# Side-chain replacements in a minibinder against a helix-turn-helix domain-containing protein

The target is a helix-turn-helix domain-containing protein.

Target sequence: MAIPTWLWQGDEGGASRTGTTERDLSAADIERVTAALDVLSDETRREILTVLYGRTEPISYSALQEAVDVRDNGRLNYHLRQLDDLLTVADGTYALNDYGETVLQSVLAQERRLRP

Starting binder sequence: ESRKEKEAKMDKVLDGLKELAKKDGMSEEDFDDFKADLWEAQFDGGSFADALKNAKLKSKKTKEEMADLMIKNFDEEDVKDLKNVDLGNN

Co-folded model of the target and the binder:
């Protein structure tokens, strides 16, 4: 069973003009994969990402809360903190950043191929 | 104890803490931040003692009442640091 390279397919940290091998896994690479998997392991966080993925414009906190049906602000705030690296937050609105788009596209593309 | 069971316990405890926060005059925004700190303490390597120390509470008595509620209702291993901390006003 090989470690999927799709976890590395984004341009995160790979903007060097000198080539690096993206197939070699360091301890830092494993930590990043683990962090991404931890973020995606929670059903509420996946719902938040799904709501944001389908949109062309940022949405408000209230609209996000309504769409994911998380009535407790503290719980929603906690999940949004865990998603910080995947989100752009500006003027009280929320959207996926480029990394968040890439992560979710990668998961959706592979999920269909991993189904028995 | 499953993640789902811990989450349900957290929601119940937070309802009790909300009443104490209201009594202290804590704003809803500050209480929402406090709740997020408590979620981090439970699930992501944060500290209940630090969350309580950093909470924008006016009354030392309220901090002590909140600590007692958490100690009574959470697993002992999860709140052990709270039992050995000085909650003072800071």
């Amino acid at each position: 069973m090989a470690i999927p390279t799709w976890l590395w397919q984004g341009d995160e940290g790979g903007a060097s003009r000198t080539g690096t091998t993206e197939r070699d896994l360091s301890a830092a690479d494993i930590e990043r994969v683990t962090a991404a998997l931890d973020v995606l392991s929670d059903e509420t966080r996946r719902e938040i990402l799904t709501v944001l993925y389908g949109r062309t414009e940022p949405i408000s906190y209230s609209a996000l809360q309504e769409a994911v049906d998380v009535r407790d602000n503290g719980r929603l705030n906690y999940h949004l903190r865990q998603l910080d690296d995947l989100l752009t937050v500006a003027d009280g609105t929320y959207a996926l950043n480029d990394y968040g788009e890439t992560v979710l596209q990668s998961v959706l593309a592979q999920e269909r191929r991993l189904r028995p | 104890e499953s993640r789902k069971e811990k989450e349900a316990k957290m929601d119940k405890v937070l309802d009790g803490l909300k009443e104490l926060a209201k009594k202290d005059g804590m704003s809803e925004e500050d209480f929402d931040d406090f709740k997020a700190d408590l979620w981090e303490a439970q699930f992501d390597g944060g500290s209940f003692a630090d969350a309580l120390k950093n909470a924008k509470l006016k009354s030392k008595k309220t901090k002590e009442e909140m600590a007692d509620l958490m100690i009574k209702n959470f697993d002992e291993e999860d709140v052990k640091d709270l039992k050995n901390v000085d909650l003072g006003n800071n």

All structures described here are predicted, and every statement about binding is computed from their interfaces rather than measured.

## L14Y

The L14Y mutant is expected to be a much weaker binder than the starting design, which is the first incumbent. Binder L14, in helix 1, makes no consistent contact with the target, yet with tyrosine there the binder cannot be placed reliably. No lost contact accounts for this, although the larger ring may be hard to accommodate.

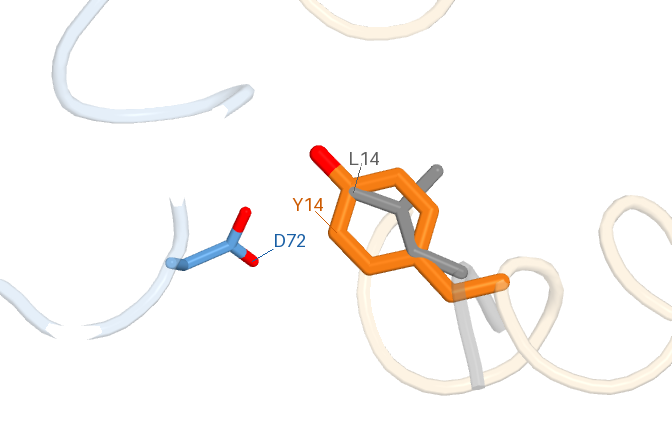
L14Y near target D72, with the old side chain in gray, the new one in orange and target residues in blue. In every panel, a dashed line is a polar contact in that particular model; the discussion ignores those that don't recur across predictions.

## A36L

With A36L, predicted binding is much weaker. Binder A36, in helix 2, nestles against target N77, Y78 and R81, whereas the leucine mutant has no well-defined binding mode. The space probably fits a methyl group and little more, so a longer side chain would hold the helix away from the target.

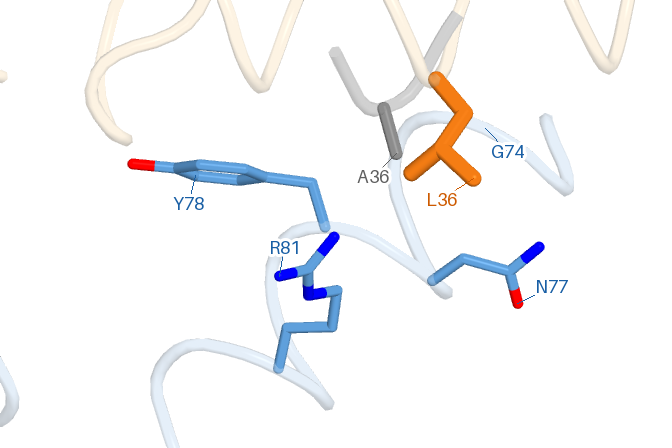
A36L with target G74, N77, Y78 and R81.

## D32E

D32E is predicted to destabilize the complex severely. The binder's aspartate in helix 2 rests against target N73 and forms a hydrogen bond with it. Glutamate keeps the charge but adds a methylene group, and the binder's position becomes uncertain, which suggests that side-chain length matters here.

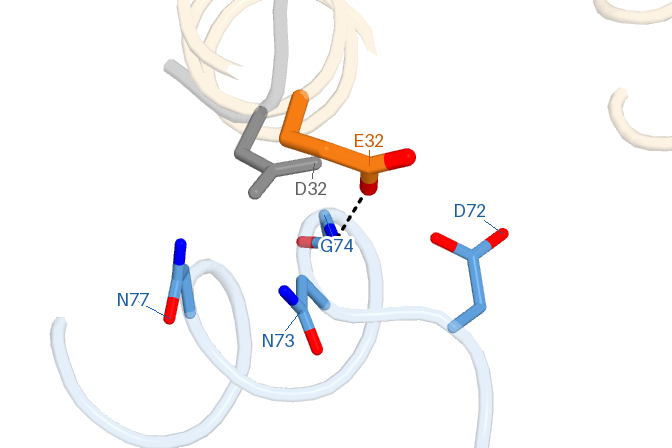
D32E with target D72, N73, G74 and N77.

## D11E

Predicted binding is essentially unchanged by D11E, and the incumbent stays. Either acid at this position in binder helix 1 forms a salt bridge with target R75. The long, flexible arginine can presumably adjust to the difference in reach.

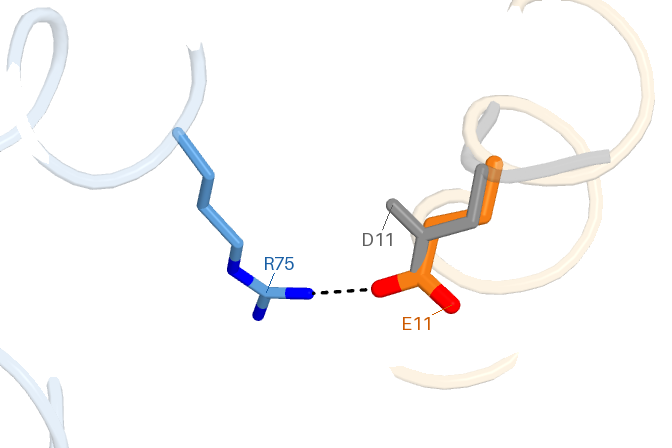
D11E with target R75.

## D37L

The D37L replacement is expected to give a weaker binder. D37, in binder helix 2, forms a salt bridge with target R81, which leucine only grazes. The binder also shifts, losing the salt bridge from its R3 to target D42 and the contact of its A36 with R81. The acid may therefore help set the orientation of the whole binder.

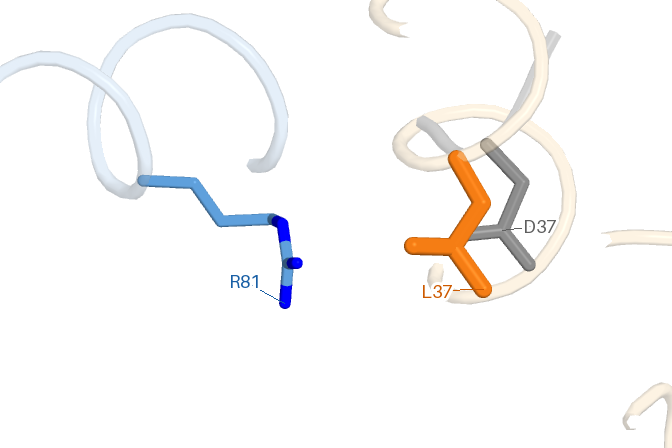
D37L with target R81.

## D33S

For D33S, predicted binding is weaker. Binder D33 lies one helical turn from D37 and also pairs with target R81. Serine is shorter and uncharged and makes only marginal contact with that arginine, so the lost electrostatic attraction is the likely cost.

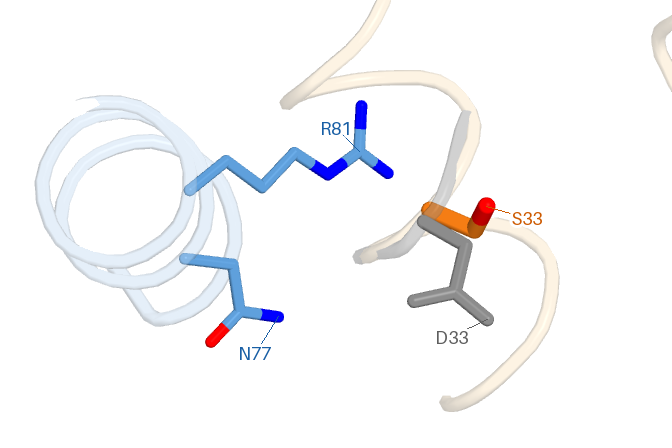
D33S with target N77 and R81.

## K35T

K35T is predicted to stabilize the complex, and this mutant becomes the incumbent. The lysine in binder helix 2 lies against target D72 and G74 and forms a salt bridge with D72. Threonine keeps only the G74 contact, and binder A36 loses touch with target R81.

These losses do not explain the gain. One possibility is that a compact, branched side chain sits better than a flexible lysine against glycine, which leaves the target backbone exposed.

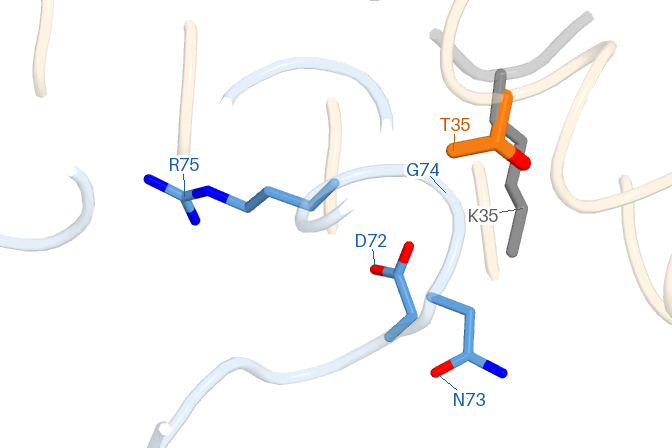
K35T with target D72, N73, G74 and R75.

## Q42Y

Q42Y leaves predicted binding about the same and is not carried forward. Neither glutamine nor tyrosine at this position in binder helix 2 engages the target consistently. Elsewhere, binder A36 regains contact with target R81 and binder E7 loses its salt bridge with target R75, with no evident net effect.

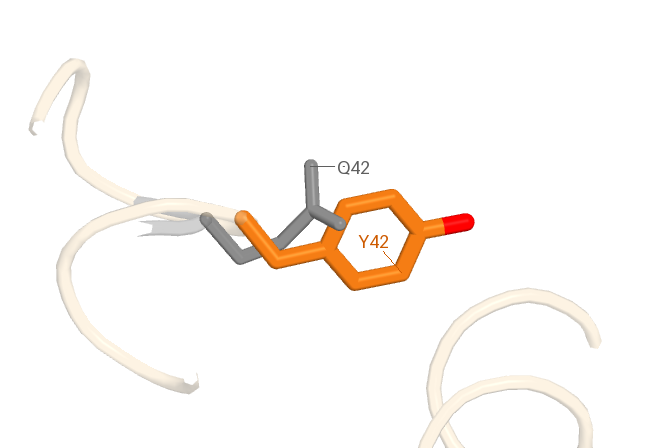
Q42Y, with no target residue close enough to be drawn.

## E7R

A much weaker binder is expected from E7R. E7, in binder helix 1, forms a salt bridge with target R75 but also lies near the like-charged target D42. Arginine could in principle pair with D42, yet no dependable arrangement of the complex emerges. Since Q42Y loses the same salt bridge without apparent harm, the likelier problem is the positive charge introduced near R75.

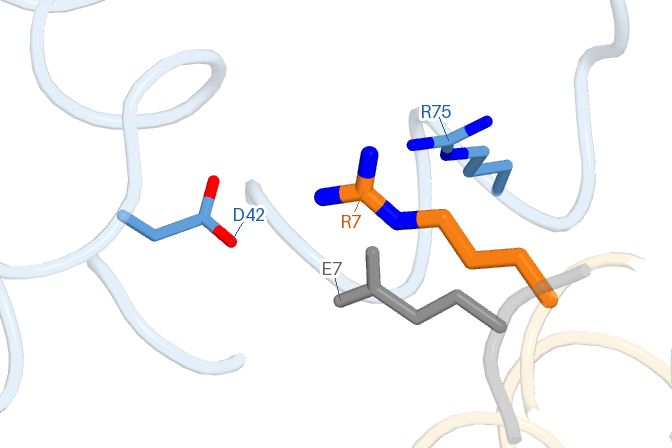
E7R with target D42 and R75.

## E28D+T35I

With E28D+T35I, predicted binding is stronger, and the double mutant becomes the incumbent. Both positions are in binder helix 2. Residue 28 has no persistent target contact as either acid, while isoleucine at 35 sits against target G74 as threonine did. Binder L14 now meets target D72, binder D33 recovers its salt bridge with target R81, and binder E7 no longer pairs with target R75.

Isoleucine keeps the branching of threonine and offers more nonpolar surface, which may suit the glycine. Neither replacement is tested alone, however, so the gain belongs to the pair.

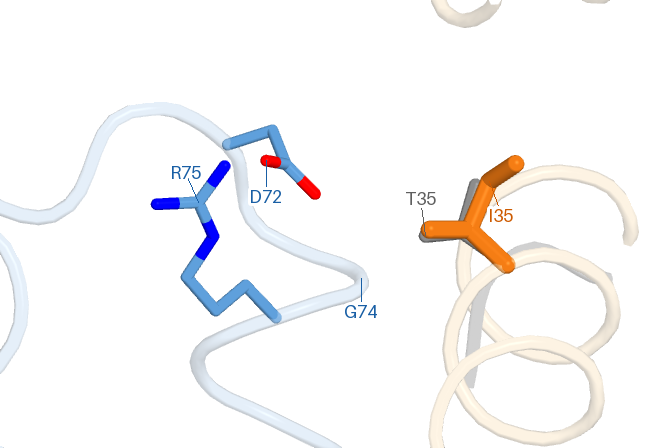
T35I with target D72, G74 and R75.

## E40Q

E40Q is predicted to destabilize the complex greatly. E40, in binder helix 2, lies against target Y78 and forms a salt bridge with target R81. Glutamine has nearly the same shape but no charge, and the mutant does not settle into a clear binding mode. This points to the negative charge as the essential feature.

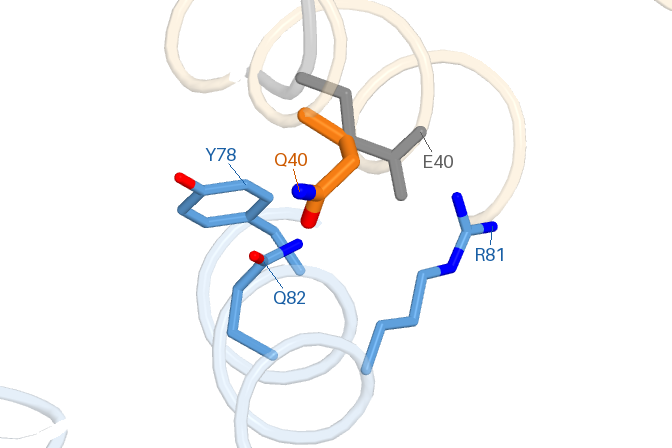
E40Q, laid onto the incumbent's pose, with target Y78, R81 and Q82.

## L14R

The L14R mutant is expected to bind about as well as the incumbent, which is retained. Binder L14 now touches target D72, and arginine preserves that contact while adding a salt bridge to it. The attraction may be offset by the cost of ordering a flexible side chain, or by the neighboring positive charge of target R71.

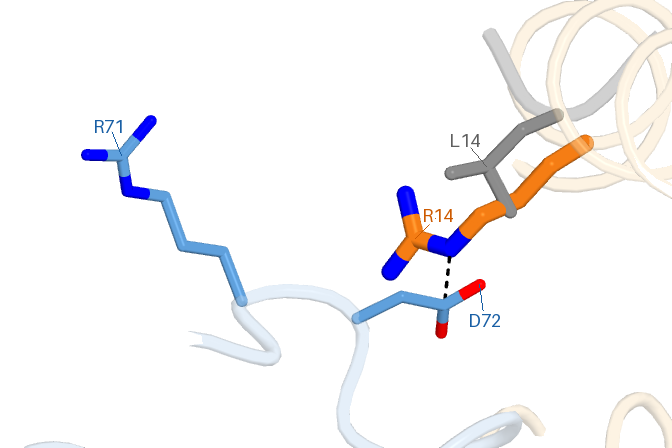
L14R with target R71 and D72.

## D32N+D33Y

Predicted binding is weaker for D32N+D33Y. In the incumbent, binder D32 leans on target N73, and asparagine extends this contact to G74. Tyrosine at 33 gives up the salt bridge with target R81 and only brushes N77 and R81, while binder E40 gains close contact with R81. The lost salt bridge is a plausible cause, consistent with D33S, but the two replacements cannot be separated.

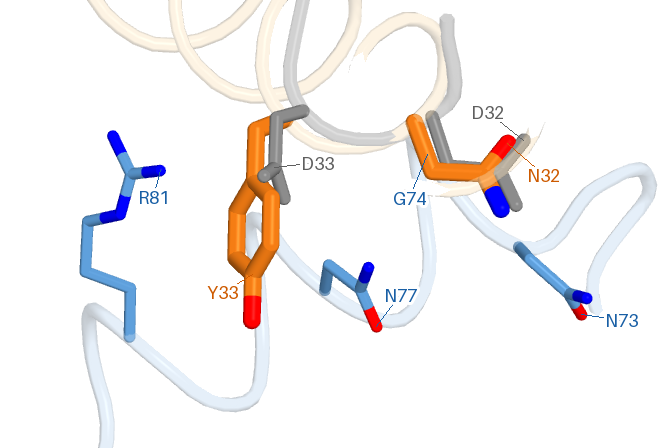
D32N+D33Y with target N73, G74, N77 and R81.

## D32K

D32K is expected to make a far weaker binder. The binder's lysine touches target G74 as well as N73, which aspartate already contacts, so lost contact is not the explanation. Lysine both lengthens the side chain and reverses its charge beside an arginine-rich surface. Together with D32E, this suggests a preference for a short acid.

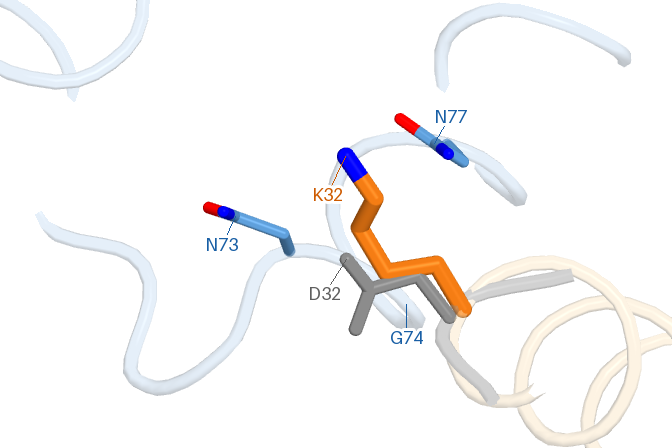
D32K with target N73, G74 and N77.

## D15E

The conservative replacement D15E is predicted to destabilize the complex substantially. Neither acid at this position in binder helix 1 makes lasting contact with the target. The binder nevertheless shifts, and its D11 loses the salt bridge with target R75 while also moving away from the like-charged target D72. The effect appears indirect, and the contacts do not show what causes the shift.

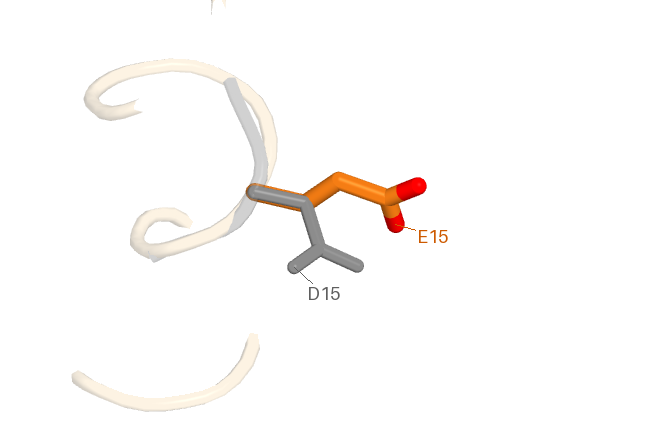
D15E, with the old binder laid onto the new pose and no target residue close enough to be drawn.

## L14Y+D32N

For L14Y+D32N, predicted binding is much weaker. Binder Y14 keeps the leucine's contact with target D72, adds a hydrogen bond to it and reaches target R75. Binder N32, in contrast, only skims target N73 and G74, whereas the aspartate sat against N73. The ring may pry helix 2 away from the target, but both replacements also occur in other mutants with weaker predicted binding, and either could contribute.

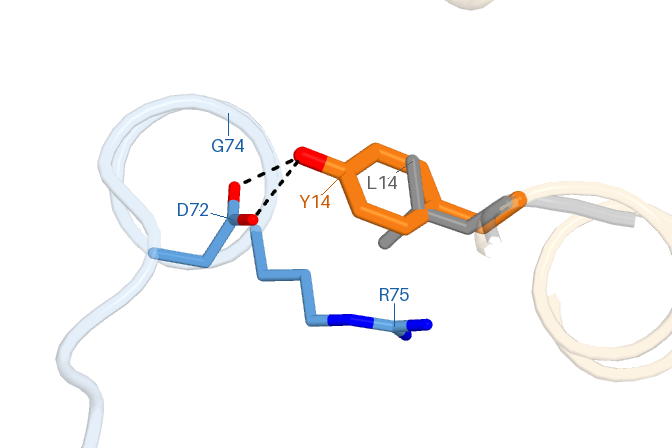
L14Y, with the old binder laid onto the new pose, near target D72, G74 and R75.

## Final design

The best design is the incumbent established by E28D+T35I, which differs from the start by E28D+K35I. It is expected to be a much stronger binder than the starting design, and its interface is modelled with confidence.

Final binder sequence: ESRKEKEAKMDKVLDGLKELAKKDGMSDEDFDDFIADLWEAQFDGGSFADALKNAKLKSKKTKEEMADLMIKNFDEEDVKDLKNVDLGNN

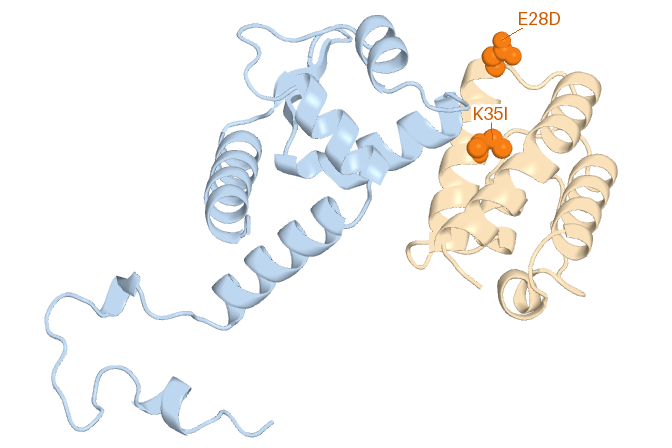
The whole final complex, with the target in pale blue, the binder in pale orange and the side chains that differ from the start as orange spheres.

## What the predictions favor against this target

The predictions favor an acidic binder face with close packing against the target helix that runs from N73 to Q82. In binder helix 2, D33, D37 and E40 all pair with target R81. Position 32 does best as aspartate against target N73, and position 36 as a small residue against target N77 and Y78. At position 35, a branched, uncharged side chain is preferred over lysine against target G74. Binder W39 lies against target R75 and Y78, and binder D44 forms a hydrogen bond with Y78, although neither is tested by replacement.

In binder helix 1, D11 pairs with target R71 and R75, and glutamate is tolerated there in the starting design. Position 14 accepts leucine or arginine beside target D72. Binder R3, also untested, pairs with target D42.

The predictions disfavor neutralizing the acids around target R81, placing a positive charge at binder position 7 or 32, lengthening D32 or D15, and adding bulk at 36 or a tyrosine at 14. Extra contacts with target D72, including a salt bridge, bring no predicted advantage in these mutants.